Student: How does a nanobody grip a site where an exposed tryptophan lies among acidic and basic side chains, next to a strand offering backbone hydrogen bonds?

The target is peptidase M54 from a Candidatus Bathyarchaeota archaeon: MPSLEVLTINMGFKDDDLLEIMWRALNYFPRGLWDKVNYLGDINMKYDVKVRSKKNIYNAFIFNNLIEKIRKIRKMLQMKDLLLAVTCDPVIAIYHRFRFEVEGISQIASLIHDYVSSDVGIVSLFRVNEETASKIVAHGLGHNQGLRHHMEPIDIMYEGLLKHNVLNEGFCNDCIRKMLSQNQEL

The starting nanobody is: QLQLVESGGGLVQPGGSLRLSCEASGFTVSDHRMYWYRQAPGKQRELVAFITKGGNTTYADSVKGRFTISRDNAKNTVYLQMNSLRPEDTAIYYCVTVGHEGRVFRGYWGKGTPVTVSS

In silico complex, binder last:
């Protein structure tokens, strides 16, 4: 009875279209991984920063803060399965990169659309249209199934999914085979 | 009890046409997104088309321009008009909607109607 456990953040009310987008994402996967969506509700969280996108200012989450809060919620609920948190707000990853040409460390900020590990996941649908939204969710869940980015543009795991408006038909055969072999051990 | 019954599948030659029907009971089709999915032997299920509550339609790239999803609210029925059929359209076609009981969202699938495109 596999279900995807879904929590929304700062959305204020249930959005049935969003949950249908989540359900559509499950249909990219072989049957028996996730067959349904279990919606746990919406939570209010404090935003971390403000960011500018074009001419608008948005409240945003810092990825490391958000992921840690979601892990705490998962522990508090005593969950054994993946908990996926979904927001329409921007999620910003901040990391440091050593730059040899200037002999220093620079701070880089990137928008995160999906990050999914074995226990928790975050999906941000900030500025994502409906067609791409289910593919982003499936892309994140592919990471939960141990898939990595690769260079085939027709595959949901293509790293350029958002940058190039690449049309994907689903997971490639190698990705499907990998998912099936991993789940047969459990 | 939510039920979906497909009909209209069959054997057809390449270039031919078929019209699939999906009769719904236990709910009103205009209150739901309605989907057509298909599954070819040895392949995963794939989305073919859907129609929203407001009547907007979306199609997979592989069928754009050849297939048309529509509904007739008076008959509580959804259709898939399939034109210019190709051998790669051979599959079992499923009518699908999403329902929820409490907090669980799941797909309700018909039994499917087989379509074979072969010379």

Tutor: It has to cover the greasy surface while accommodating the charges around it. All structures and binding effects here are computed, and would take experiments to confirm. Numbering is sequential along each chain.

Student: Binder His100, in CDR3, grazes target Lys14. How does His100Val affect recognition?

Tutor: Predicted recognition suffers badly, and no reliable pose emerges. Valine may distort the loop, since that faint contact hardly explains the loss.

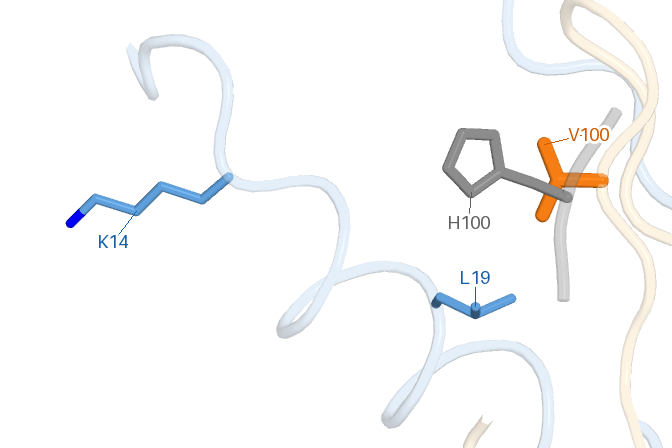
His100Val near target Lys14 and Leu19, with the old side chain gray, the new one orange and target residues blue. Here and below, any dashes link polar atoms that lie close in one sampled model; the text goes by what most predictions agree on, which may be fewer bonds.

Student: Binder Arg33, in CDR1, forms salt bridges with target Asp17, Glu20 and Glu130. Does Arg33Gln improve binding, or is it a liability?

Tutor: It's a severe predicted liability, leaving the binder's placement uncertain. Neutral glutamine presumably cannot replace the attraction to that acidic cluster.

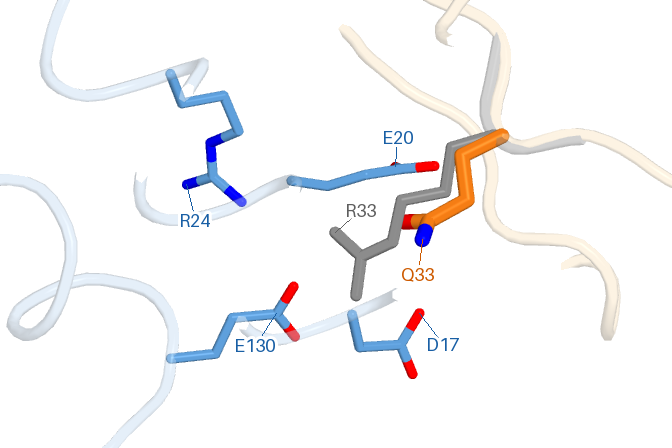
Arg33Gln overlaid on the earlier pose, with target Asp17, Glu20 and Glu130.

Student: Binder Thr58, in CDR2, makes no lasting target contact. Should I prioritize Thr58Val?

Tutor: No particular reason; computed binding is about unchanged. Valine doesn't engage the target either, and threonine stays.

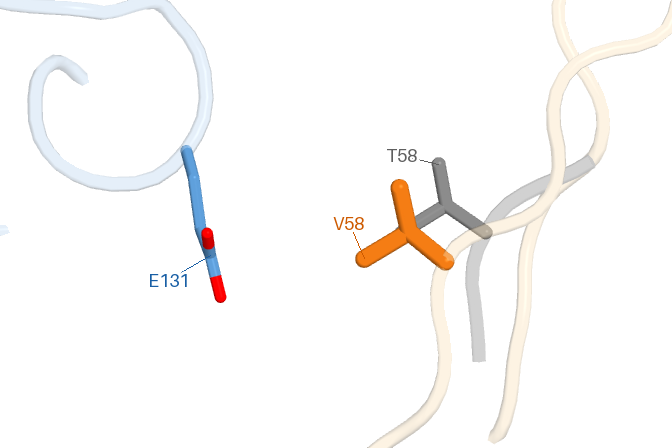
Thr58Val with target Glu131.

Student: Binder Arg106, in CDR3, brushes target Trp23 and Lys36. Is the Arg106Ser variant stronger or weaker?

Tutor: Stronger, by prediction, and it becomes the working design. Serine brushes the same residues, so the benefit may come from removing a positive charge near the lysine.

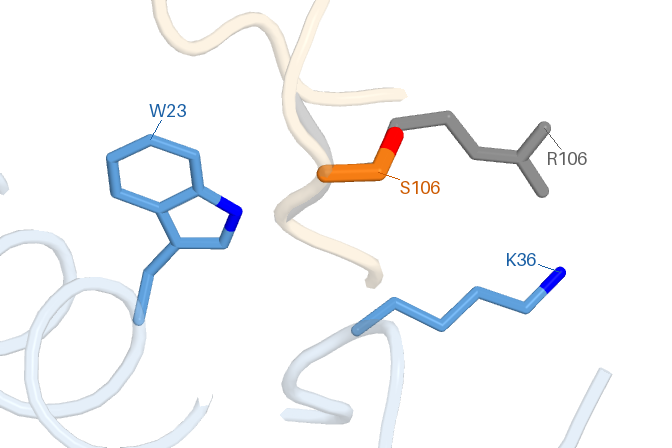
Arg106Ser with target Trp23 and Lys36.

Student: In this working design, binder Arg33 pairs with target Asp17 and Glu130. Is Arg33Gln likely to strengthen binding here?

Tutor: No, predicted binding again falls sharply, with no dependable pose. The charge apparently still matters.

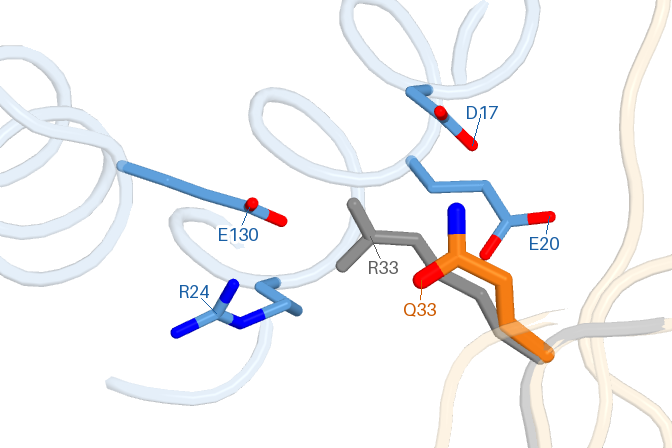
Arg33Gln overlaid on the earlier pose, with target Asp17 and Glu130.

Student: Binder Phe105, in CDR3, rests against target Asp16 and Leu19 and pairs backbones with Val37. With Phe105Tyr as the only difference, would binding remain the same?

Tutor: No, it is predicted to increase, so tyrosine is kept. Those contacts persist, and it adds hydrogen bonds to target Lys14 and Asp16, while the backbone of binder Gly102 also bonds to that lysine. A hydroxyl seems to suit this polar rim.

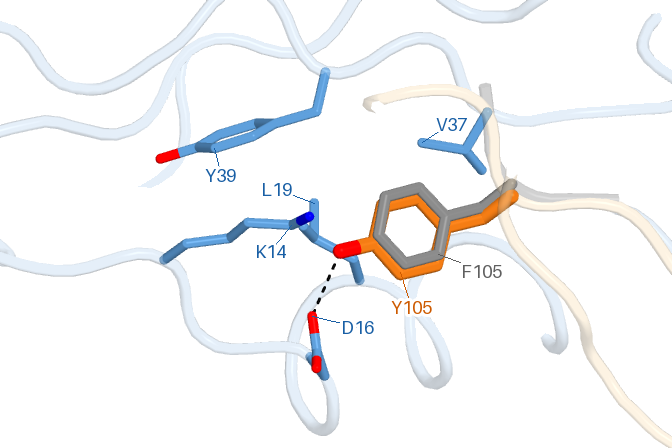
Phe105Tyr with target Lys14, Asp16, Leu19 and Val37.

Student: Binder Gly107, in CDR3, just reaches target Trp23. Could you help me understand the effect of Gly107Ser?

Tutor: Modelled recognition suffers greatly, and the binder finds no clear placement. There may be no room for a side chain, or the loop may need glycine's flexibility.

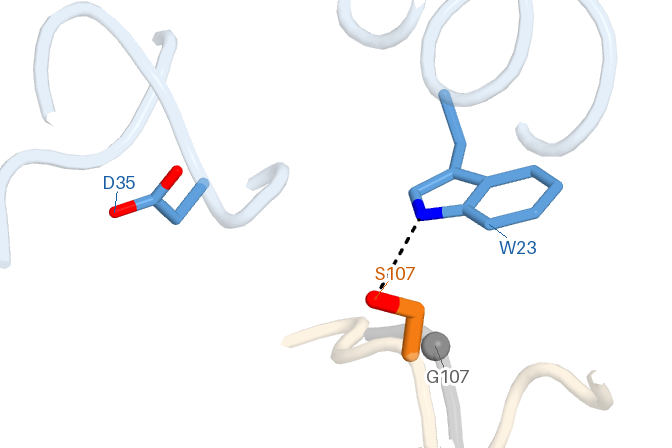
Gly107Ser with target Trp23 and Asp35.

Student: Binder His100 now skims target Lys14 and Asp16. Is His100Tyr a help or a liability?

Tutor: A large predicted liability. Tyrosine leans on target Leu19, but hydrogen bonds from binder Tyr37 to target Asn27 and binder Gly102 to target Lys14 disappear. The larger ring probably shifts the fit.

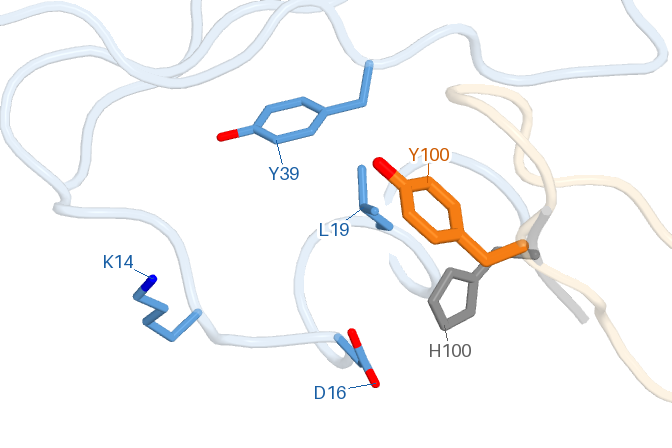
His100Tyr with target Lys14, Asp16 and Leu19.

Student: Binder Phe50, in CDR2, lies against target Arg24. Does Phe50Gln deserve priority?

Tutor: Yes, computed binding rises, and it joins the working design. Glutamine only grazes that arginine, which gains a hydrogen bond with binder Tyr35. Removing the ring may let those two meet more favorably.

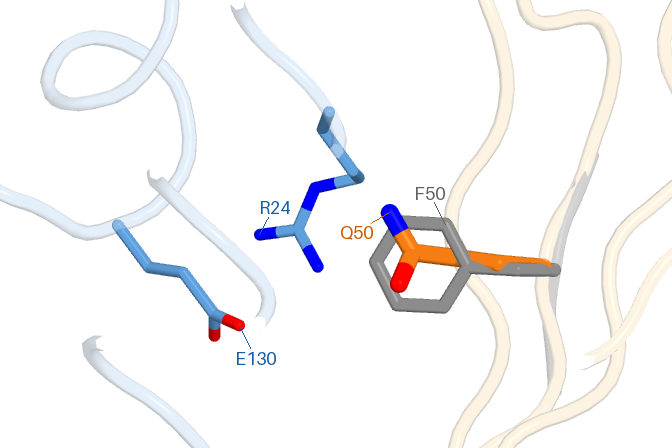
Phe50Gln with target Arg24 and Glu130.

Student: Binder Ser106 lightly touches target Trp23 and Lys36. Does Ser106Gln make a stronger binder or a weaker one?

Tutor: Neither; it is predicted to bind equivalently, so serine stays. The light contacts persist, although binder His100 loses its current contacts with target Asp16 and Glu20. Being uncharged may be what counts at 106.

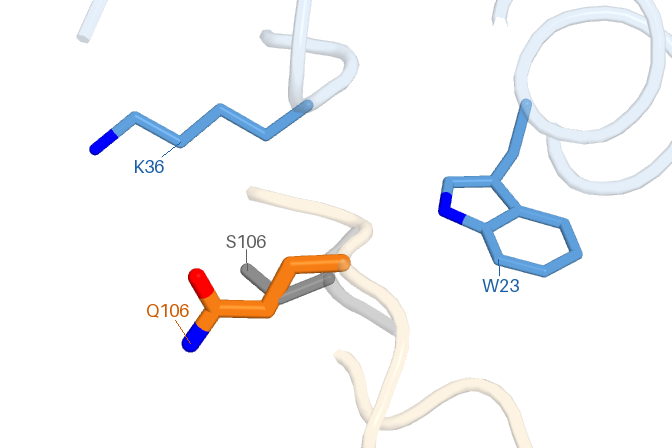
Ser106Gln with target Trp23 and Lys36, the old binder overlaid on the new pose.

Student: Binder Arg33 still bridges to target Asp17 and Glu130. Is Arg33Asn likely to strengthen binding?

Tutor: No, it is expected to weaken it. Asparagine hydrogen-bonds to target Asp17 and Glu20, but the salt bridges go, and binder Tyr35 loses contacts. Like glutamine, it seems a poor substitute for a charge.

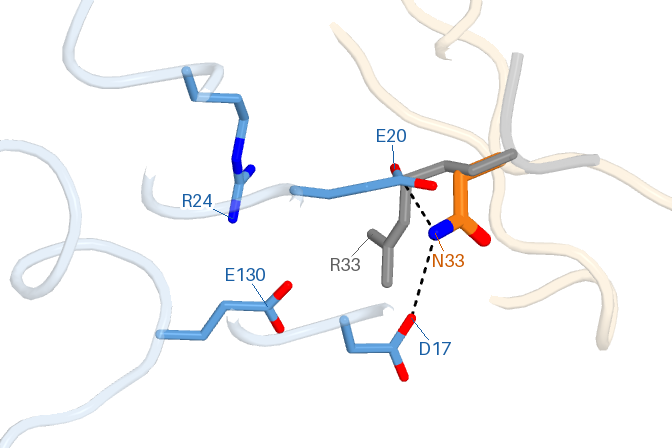
Arg33Asn with target Asp17, Glu20 and Glu130.

Student: Binder Tyr105 hydrogen-bonds to target Asp16 and covers Leu19. Would binding stay the same after Tyr105Phe alone?

Tutor: No, modelled binding decreases. Phenylalanine keeps the packing and backbone pairing, but that hydrogen bond goes, along with those from binder His100 and Gly102. The hydroxyl may help organize the loop.

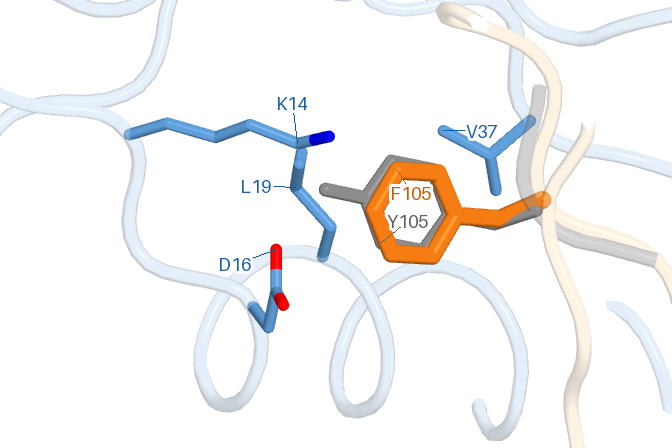
Tyr105Phe with target Lys14, Asp16 and Leu19, the old binder overlaid on the new pose.

Student: Binder Arg103, in CDR3, lies against target Tyr39 and pairs backbones with it. What does Arg103Gly do to recognition?

Tutor: Predicted recognition suffers heavily, with no trustworthy pose. Glycine removes the packing side chain and probably loosens the backbone.

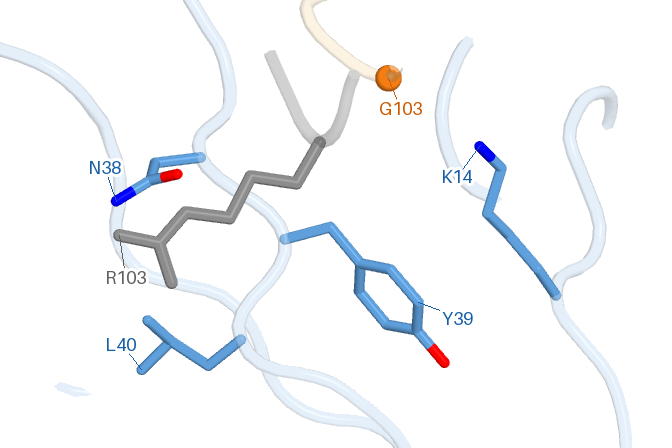
Arg103Gly overlaid on the earlier pose, with target Asn38, Tyr39 and Leu40.

Student: Given those same contacts with target Tyr39, does Arg103Ile improve binding or harm it?

Tutor: It greatly harms computed binding. The backbone bond survives, but the packing is lost. Short, branched isoleucine may be unable to lie along the ring.

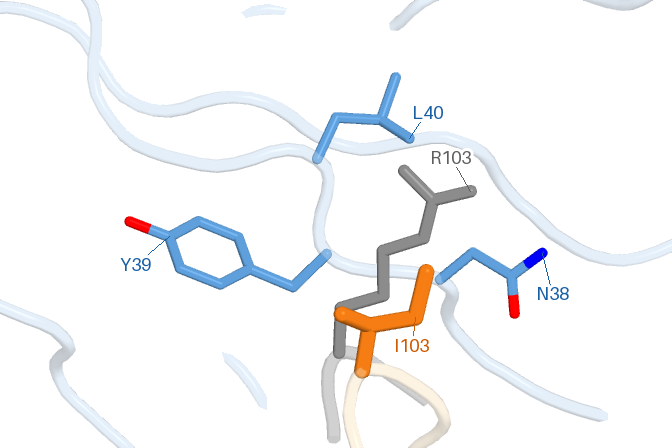
Arg103Ile with target Asn38, Tyr39 and Leu40.

Student: Binder Gly107 still grazes target Trp23. Should I prioritize Gly107Trp?

Tutor: No, predicted binding falls steeply, and the complex is poorly defined. So large a ring plausibly crowds the target's tryptophan.

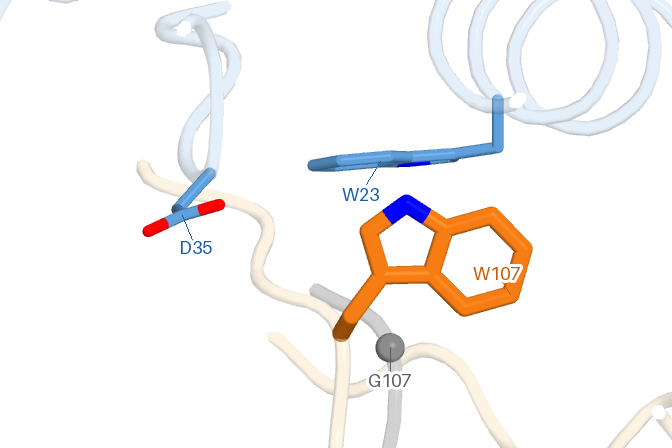
Gly107Trp with target Trp23 and Asp35.

Student: At that same glancing contact, is Gly107Leu stronger or weaker than the working design?

Tutor: Much weaker in the predictions, without a settled pose. Small, aromatic and aliphatic replacements all fare badly, suggesting a need for glycine itself.

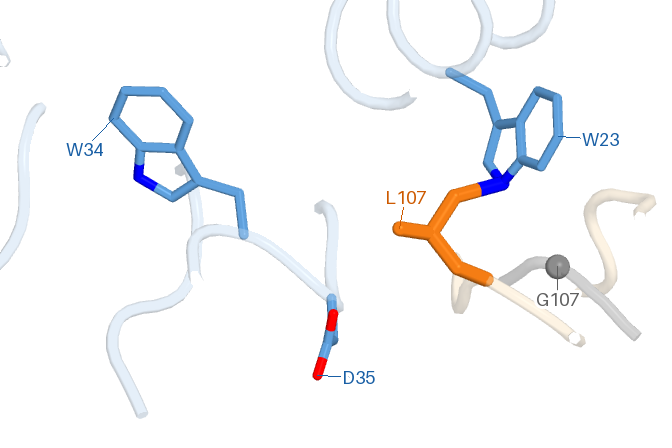
Gly107Leu with target Trp23, Trp34 and Asp35.

Student: Binder Val98, in CDR3, nestles against target Glu20 and Trp23. Is Val98Lys likely to strengthen binding?

Tutor: No, expected binding is far weaker, and no convincing arrangement appears. Burying a long, charged side chain probably costs more than the nearby glutamate repays.

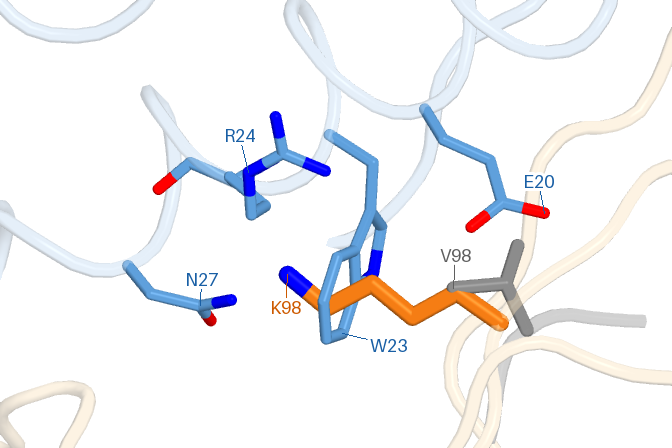
Val98Lys overlaid on the earlier pose, with target Glu20 and Trp23.

Student: Binder Arg103 still rests on target Tyr39. If Arg103Gln were the only difference, would binding remain the same?

Tutor: Yes, about the same by prediction, so arginine stays. Glutamine keeps both packing and backbone bond, although binder His100 loses its contacts with target Asp16 and Glu20. Shape seems to matter more than charge at 103.

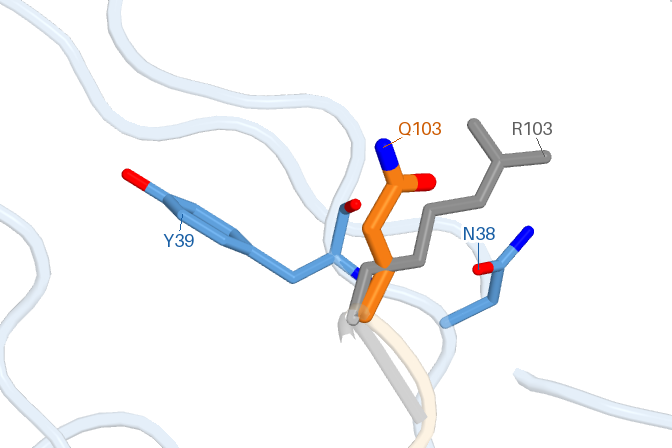
Arg103Gln with target Asn38 and Tyr39, the old binder overlaid on the new pose.

Student: Which design is best overall?

Tutor: Phe50Gln + Phe105Tyr + Arg106Ser, predicted to bind far better than the start. Its sequence is: QLQLVESGGGLVQPGGSLRLSCEASGFTVSDHRMYWYRQAPGKQRELVAQITKGGNTTYADSVKGRFTISRDNAKNTVYLQMNSLRPEDTAIYYCVTVGHEGRVYSGYWGKGTPVTVSS

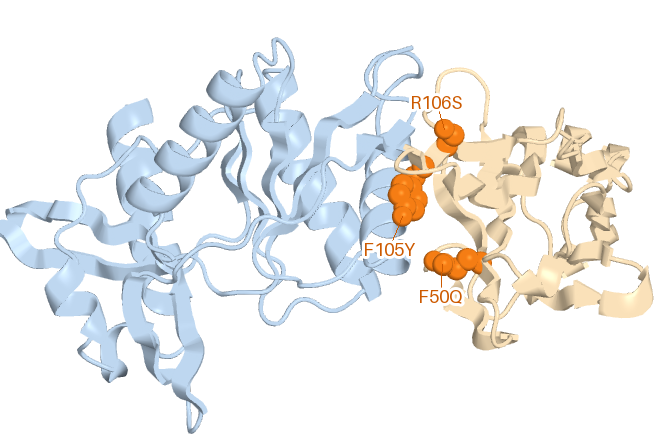
The whole final complex, with the target pale blue, the binder pale orange and side chains differing from the start as orange spheres.

Student: What does this target want from a binder?

Tutor: The predictions favor hydrophobic cover for target Trp23, supplied by binder Tyr35, Tyr37, Val96, Val98 and Trp109, though only Val98 is varied here. Around that core, they favor a positive charge at binder position 33, facing target Asp17 and Glu130.

CDR3 pairs its backbone with target Val37 and Tyr39. It does best with a long, slender arginine or glutamine at 103, and tyrosine at 105 to combine packing with hydrogen bonding. Elsewhere on the binder, the predictions prefer glutamine to phenylalanine at 50, an uncharged polar residue at 106, and histidine at 100, although contacts don't fully explain that last preference.

They argue against neutralizing binder position 33, putting lysine at 98, using glycine or isoleucine at 103, or adding a side chain at 107.